The surface covered by this antibody Fv lies on a winged helix family transcriptional regulator from Burkholderiales. It consists of a helix bearing small hydrophobic side chains and a tyrosine, together with neighbouring strands and loops, and it is studded with arginines.

Target sequence: MTDGALKVDFENQRVTVDGRPVDLTPLEWRVVERLAHESGRAVARSEIAQLIGGDAGAASDNAVAVHLYNLRRKLGRHAIETIRGRGFRIRL

Starting Fv: VH: EVQLVQSGAEVKKPGESLKISCKGSGYSFSKYYIGWVRQMPGKGLEWMGIINPSDSDTRYSPSFQGQVTISADKSITTAYLQWSSLKASDTAMYYCARINFTDFSMLYELWGQGTLVTVSS VL: DIVMTQTPLSSPVTLGQPASISCRSSQSLLEEDNIYSLSWLQQRPGQPPRLLIYEASNRFSGVPDRFSGSGAGTDFTLKISRVEAEDVGVYYCMQSYDFPITFGGGTKVEIK

The predicted pose of the binder on its target:
């Protein structure tokens, strides 16, 4: 099964896959928003860690991996690419 | 020392409730998922489910959904597996494991010693 | 659910000789280029499982180099280059590609 069409609506803070809304946690939305804003460029792991950690400081590598694992299950397995040595990129 | 220590063996009767524990020590408990695995006598391994102790996000195998409850209390660094009404077919060894997520996979890298549960009339 | 099939069920081996264990998944376990979410566990008699190999070919910390993993797609192999007495036990492959997490049926390695 191929990944469905992933669309990000910044104005309405909404994500759809094949036209169906996807329920994201607030942190998941922040991660998706940042990835989508970079328009196909890789976002550094350290930046994702900082987003997840917020005021508490950078999140652990395990916390970053968990968020990406969950997002891939919600958005499609190939929706978020790992670019070794650079970070992560969303496929729109 | 980094370890998972499980509660002791249990001998129960059908219909009784049970809650077994898995205490993590020597590491930051809430940073890792805990998984539960069943091994029936003389059989292979069966995945029961996982929990994130930081927020109690829980995922069950379809075979165990509604049959058991997985929970955690991060304030005492302990995960739990519980039954509201045991059956003889619940007789098995139960393992907990600490899971380290990589970008690509789950590493079941640290295992408890197991808790033998025997359910008989 | 992803079905994991192991062969052989039992592998009696002479000390110092190689052993080879096969695991086949019902679908590809490919996450990224050459990264597969496939692990190998060892369970010695009377002991809990122990992680040996992750991502199909990476040895976990403290695992002797006589253990190696290989494979791609749906076909994976665990090899023990020279079987030692402490290698007796049951070996399981495990996929973490998708929920529910599933195991192979196990392969018993024993000394003949």

Numbering runs sequentially along each chain. Initially, the third heavy-chain loop lies across target Asn62, Ala65, Val66 and Tyr69 and reaches Arg45, while the light chain gathers around target Arg77. All structures and changes in binding described here are computed, not measured. Each variant is compared with its parent, the best design so far.

Changing heavy-chain aspartate 103 to lysine and phenylalanine 104 to isoleucine is predicted to destabilize the complex greatly. In the parent, the aspartate forms a salt bridge with target Arg45 and the phenylalanine rests on target Thr82. The variant cannot be placed reliably, so repulsion between lysine and arginine is only a plausible explanation.

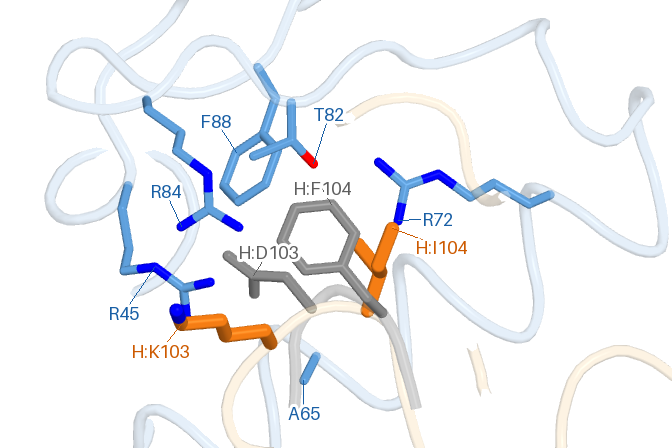
Heavy-chain aspartate 103 to lysine and phenylalanine 104 to isoleucine are overlaid on the parent's pose, with old side chains gray, new ones orange, and target residues, including Arg45 and Thr82, blue. The close-ups each come from a single predicted structure, whose polar contacts are dashed; a bond that most other predictions lack is treated as absent in the text.

With heavy-chain phenylalanine 101 to tyrosine and phenylalanine 104 to isoleucine, predicted binding is much weaker. Heavy-chain Phe101 normally lies against target Ala65, Val66 and Tyr69, where a hydroxyl might fit poorly. However, no dependable binding geometry emerges, and the isoleucine shared with the previous variant could equally be responsible.

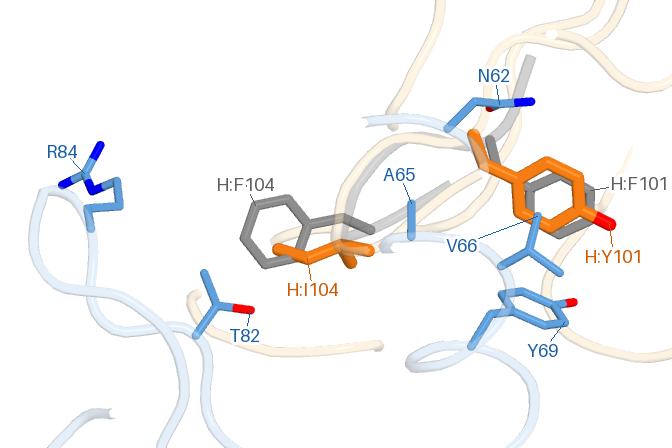
Heavy-chain phenylalanine 101 to tyrosine and phenylalanine 104 to isoleucine appear with target Val66, Tyr69 and Thr82.

Pairing heavy-chain isoleucine 99 to asparagine with light-chain glutamate 32 to asparagine is predicted to impair binding. The light-chain hydrogen bond to the backbone of target Thr82 disappears, perhaps because asparagine is too short. The heavy-chain asparagine adds only a glancing contact with target Asn62.

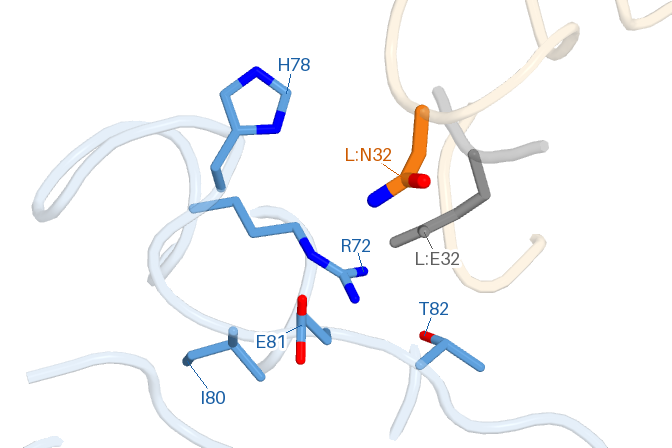
Light-chain glutamate 32 to asparagine is shown near target His78 and Thr82.

When heavy-chain lysine 31 changes to glutamate and light-chain glutamate 32 to glutamine, predicted affinity increases. Both positions keep their hydrogen bonds, to target Asn62 and Thr82 respectively, so the contacts do not explain the gain. Glutamine preserves glutamate's reach, and replacing lysine may suit an arginine-rich target. Both mutations carry forward.

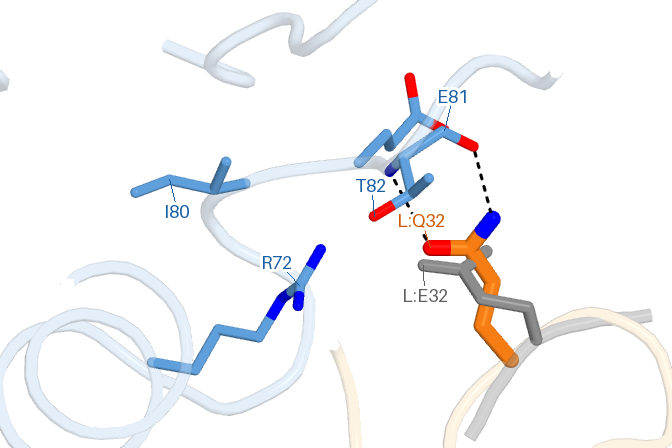
Light-chain glutamate 32 to glutamine appears beside target Glu81 and Thr82.

Light-chain tyrosine 97 to aspartate is predicted to be tolerated, with essentially no change in binding. A salt bridge to target Arg77 replaces hydrogen bonds to target Arg73 and Arg77, apparently an even trade, although heavy-chain Tyr32 also leaves target Asn62. The parent is retained.

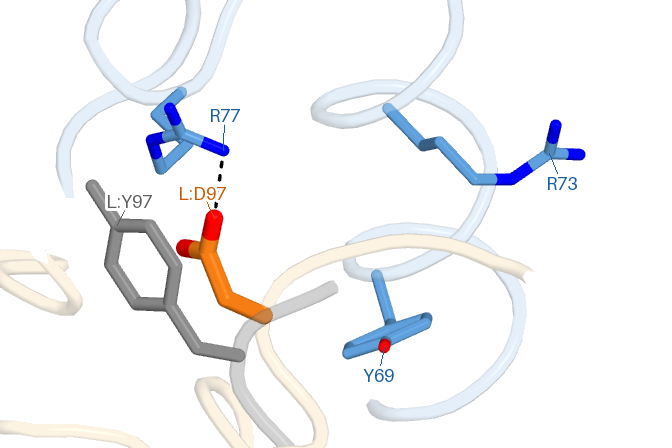
Light-chain tyrosine 97 to aspartate is drawn with target Arg73 and Arg77.

Together, heavy-chain tyrosine 108 to phenylalanine and light-chain phenylalanine 99 to leucine are predicted to stabilize the complex greatly. Heavy-chain residue 108 has no persistent target contact in either form, and the leucine gives up most of the ring's packing against target Tyr69 and Arg73. Elsewhere, light-chain Tyr97 loses hydrogen bonds, while heavy-chain Asn100 and Asp103 gain packing against target Asn62 and Leu68, respectively. The smaller side chain may let the interface settle differently, but neither mutation is tested alone. This variant becomes the parent.

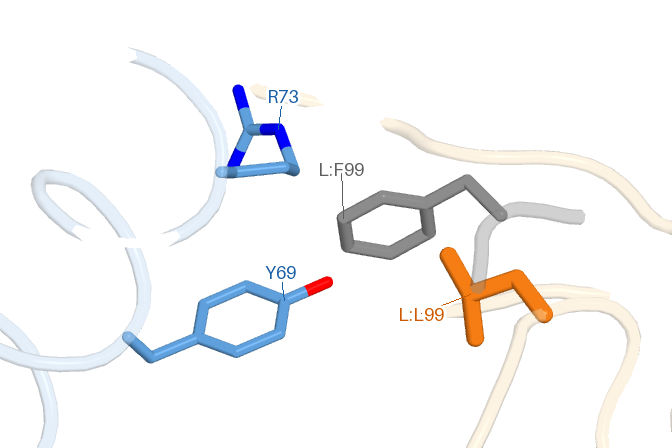
Light-chain phenylalanine 99 to leucine is shown with target Tyr69 and Arg73.

Heavy-chain tyrosine 32 to isoleucine with heavy-chain isoleucine 99 to proline is predicted to be very damaging. Both positions lose touch with target Asn62, as does heavy-chain Asn100. Proline's restricted backbone may also distort the loop.

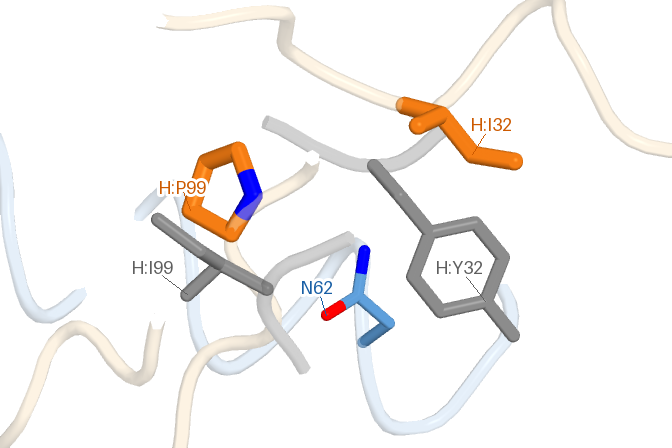
Heavy-chain tyrosine 32 to isoleucine and isoleucine 99 to proline appear near target Asn62.

Mutating heavy-chain asparagine 100 to leucine is predicted to improve binding. Either side chain packs against target Asn62, so no new contact accounts for the difference. Leucine may simply cost less to bury than an amide that must shed water. It joins the parent.

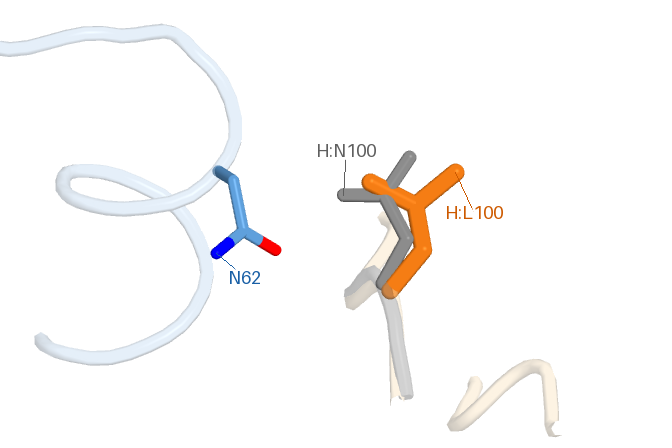
Heavy-chain asparagine 100 to leucine is drawn beside target Asn62.

After light-chain tyrosine 97 to glutamine and leucine 99 to phenylalanine, predicted affinity decreases sharply. The restored ring again meets target Tyr69 and Arg73, but target Arg77 loses its hydrogen bonds to light-chain residue 97 and its salt bridge to light-chain Asp98. The regained packing apparently cannot offset these losses, and may itself be unfavourable.

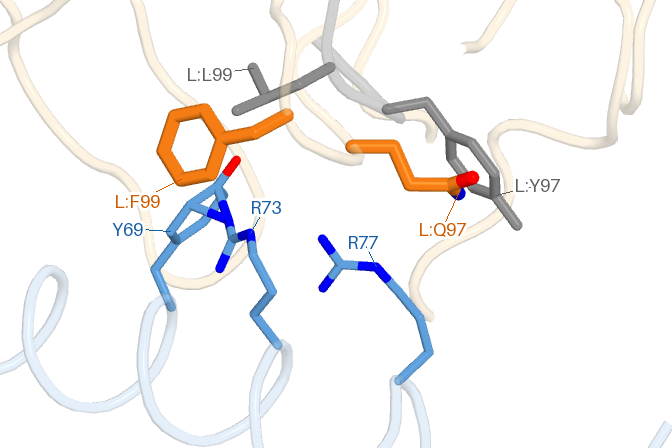
Light-chain tyrosine 97 to glutamine and leucine 99 to phenylalanine appear with target Tyr69, Arg73 and Arg77.

For heavy-chain phenylalanine 104 to proline plus light-chain tyrosine 97 to tryptophan, predicted binding is weaker. Proline abandons the packing against target Arg72 and Thr82. Tryptophan still lies against target Arg77 but lacks tyrosine's side-chain hydrogen bond. Either loss could matter.

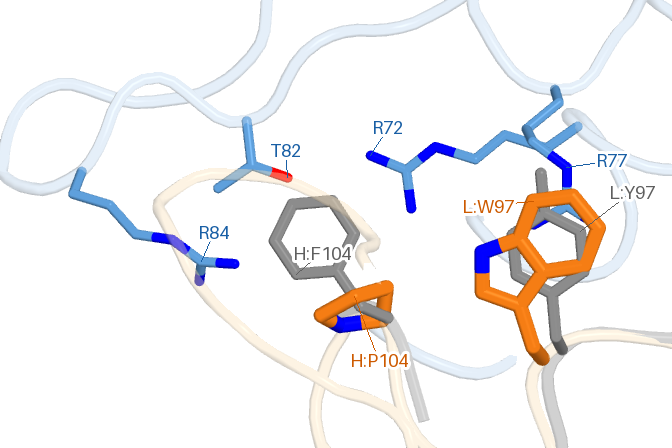
Heavy-chain phenylalanine 104 to proline and light-chain tyrosine 97 to tryptophan appear with target Arg72, Arg77 and Thr82.

Combining heavy-chain glutamate 31 to threonine with light-chain glutamine 32 to glycine is predicted to impair binding severely. Threonine keeps the backbone bond to target Asn62 but loses the hydrogen bond that glutamate makes to target Ser60 in this parent. Glycine has no side chain to reach target Thr82.

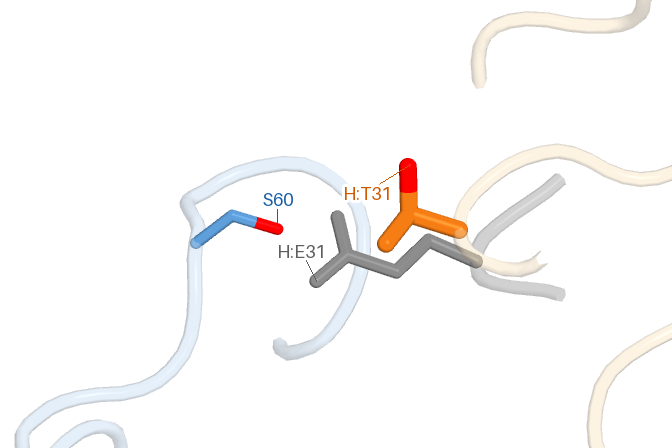
Heavy-chain glutamate 31 to threonine is shown beside target Ser60.

Heavy-chain methionine 106 to tryptophan is predicted to destabilize the complex markedly. The indole keeps contact with target Tyr69 and even adds a hydrogen bond, but heavy-chain Asp103 loses packing against target Leu68 and Thr82. A bulky, rigid ring probably displaces the loop where flexible methionine fits.

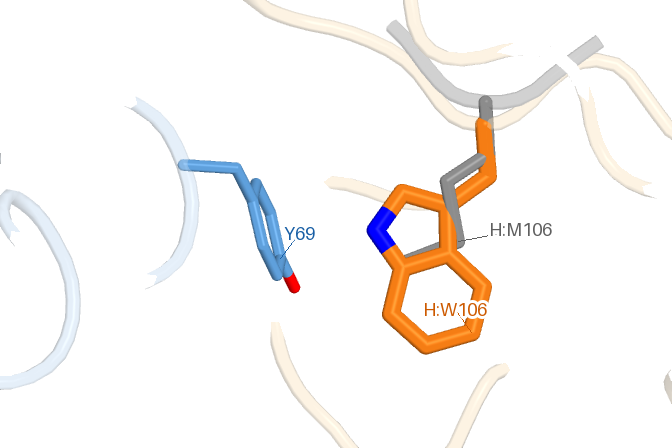
Heavy-chain methionine 106 to tryptophan is drawn with target Tyr69.

With heavy-chain aspartate 103 to leucine and light-chain glutamine 32 to arginine, predicted affinity decreases steeply. Leucine still touches target Phe88, but cannot reproduce the salt bridge to target Arg45 or the hydrogen bond to target Thr82. The arginine forfeits glutamine's bond to that same threonine and brings positive charge to a basic surface.

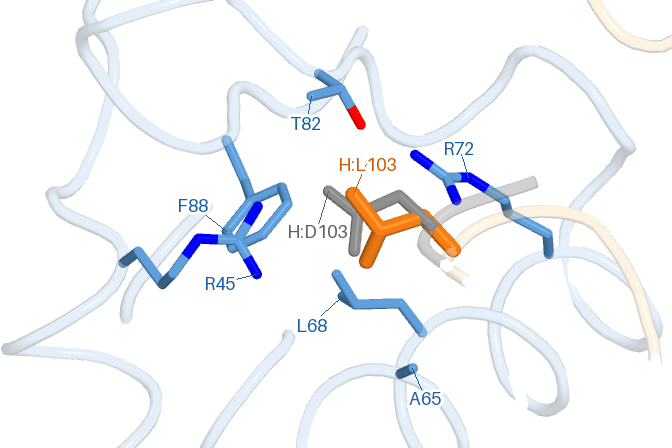
Heavy-chain aspartate 103 to leucine appears among target Arg45, Thr82 and Phe88.

Changing heavy-chain aspartate 103 to histidine and phenylalanine 104 to histidine is predicted to be highly damaging. The backbone bond to target Arg72 survives, but the salt bridge to target Arg45 is lost, and heavy-chain His104 only grazes the surface that phenylalanine covered. Imidazole seems a poor stand-in at one or both positions.

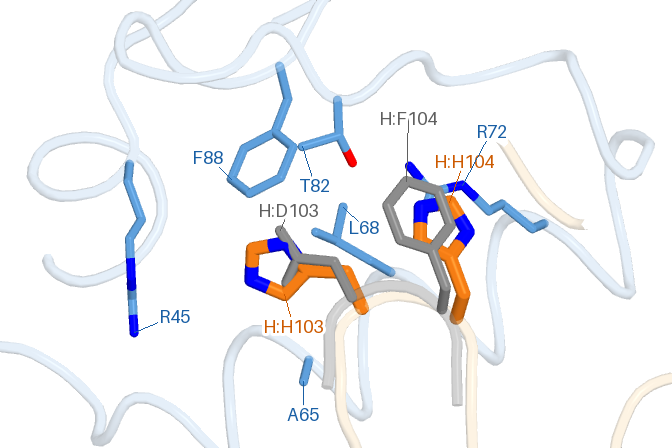
Heavy-chain aspartate 103 to histidine and phenylalanine 104 to histidine appear with target Arg45, Arg72 and Thr82.

Heavy-chain aspartate 103 to glutamate, alongside light-chain glutamate 31 to proline, makes predicted binding far weaker. The longer acid pairs with target Arg72 instead of Arg45, while proline removes a salt bridge to target Arg77. Placement of the heavy-chain charge may matter, though the light-chain loss could suffice.

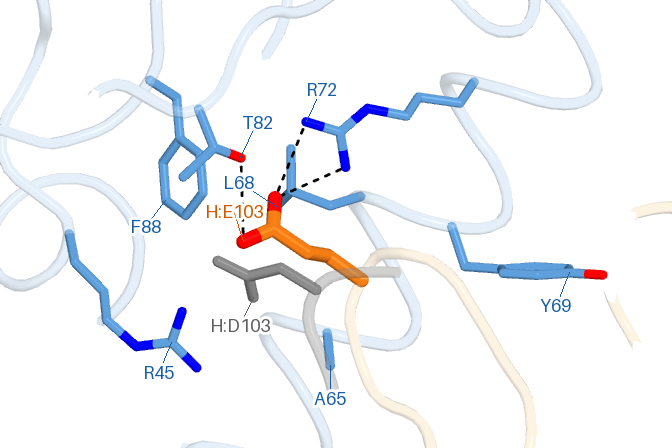
Heavy-chain aspartate 103 to glutamate is shown with target Arg45 and Arg72.

A variant carrying heavy-chain leucine 100 to aspartate and phenylalanine 104 to aspartate is predicted to destabilize the complex. Heavy-chain Asp104 gains salt bridges to target Arg72 and Arg84 and a hydrogen bond to target Thr82, while heavy-chain Asp100 scarcely reaches target Asn62. The new ion pairs may not repay the lost packing and the cost of desolvating two acids.

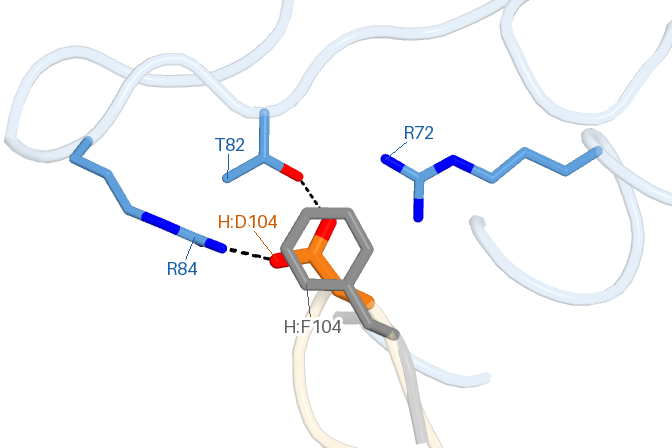
Heavy-chain phenylalanine 104 to aspartate appears with target Arg72, Thr82 and Arg84.

When light-chain glutamate 31 changes to alanine and glutamine 32 to serine, predicted affinity decreases greatly. The salt bridge to target Arg77 and the hydrogen bond to target Thr82 both vanish, suggesting that this loop needs charge and reach.

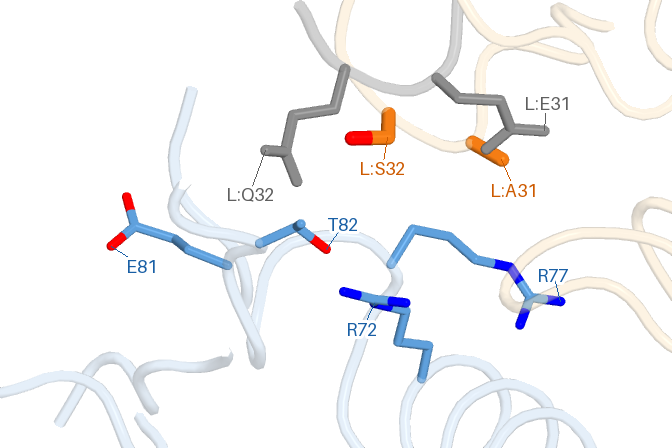
Light-chain glutamate 31 to alanine and glutamine 32 to serine appear near target Arg77 and Thr82.

Heavy-chain tyrosine 33 to tryptophan with light-chain glutamate 31 to leucine is predicted to impair binding severely. Tryptophan stays against target Val66 but loses tyrosine's hydrogen bond to target Asn70, and leucine cannot pair with target Arg77. Every replacement of light-chain Glu31 fares poorly, though always alongside another mutation.

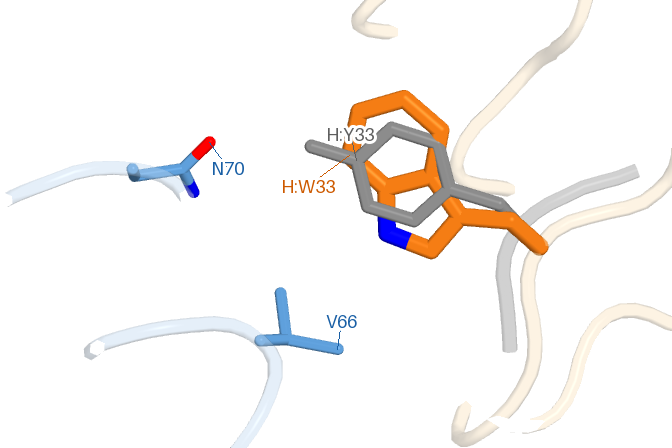
Heavy-chain tyrosine 33 to tryptophan is drawn with target Val66 and Asn70.

The best design combines heavy-chain lysine 31 to glutamate, asparagine 100 to leucine and tyrosine 108 to phenylalanine with light-chain glutamate 32 to glutamine and phenylalanine 99 to leucine. Its interface is modelled with confidence, and its predicted binding is much stronger than that of the starting Fv.

Final Fv: VH: EVQLVQSGAEVKKPGESLKISCKGSGYSFSEYYIGWVRQMPGKGLEWMGIINPSDSDTRYSPSFQGQVTISADKSITTAYLQWSSLKASDTAMYYCARILFTDFSMLFELWGQGTLVTVSS VL: DIVMTQTPLSSPVTLGQPASISCRSSQSLLEQDNIYSLSWLQQRPGQPPRLLIYEASNRFSGVPDRFSGSGAGTDFTLKISRVEAEDVGVYYCMQSYDLPITFGGGTKVEIK

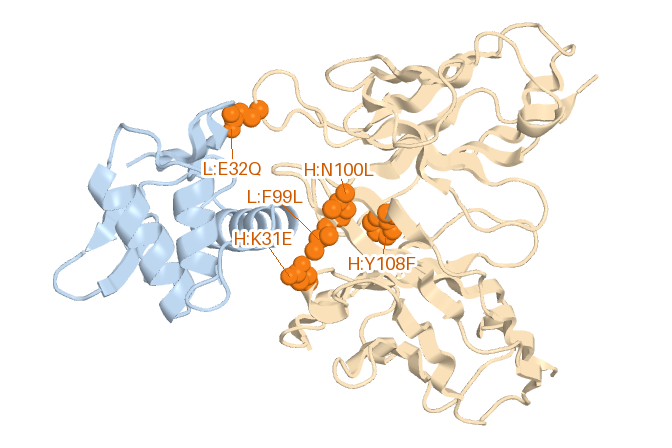
The final complex shows the target in pale blue and the binder in pale orange, with mutated side chains as orange spheres.

The predictions favour a binder with precisely placed acids: heavy-chain Asp103 facing target Arg45, and light-chain Glu31 and Asp98 facing target Arg77, where light-chain position 97 accepts tyrosine or, in an earlier parent, aspartate. They favour hydrophobic packing from heavy-chain Leu100, Phe101, Phe104 and Met106, supported by heavy-chain Tyr32 and Tyr33. Long polar side chains appear useful at the edges, with heavy-chain Glu31 reaching target Ser60 and light-chain Gln32 reaching the backbone of target Thr82.

They disfavour removing those salt bridges, shortening the polar side chains, or placing tryptophan at heavy-chain position 106, and leucine seems preferable to phenylalanine at light-chain position 99. Most of these preferences are inferred from paired mutations, but together they suggest that an added contact is worth little if it unsettles its neighbours.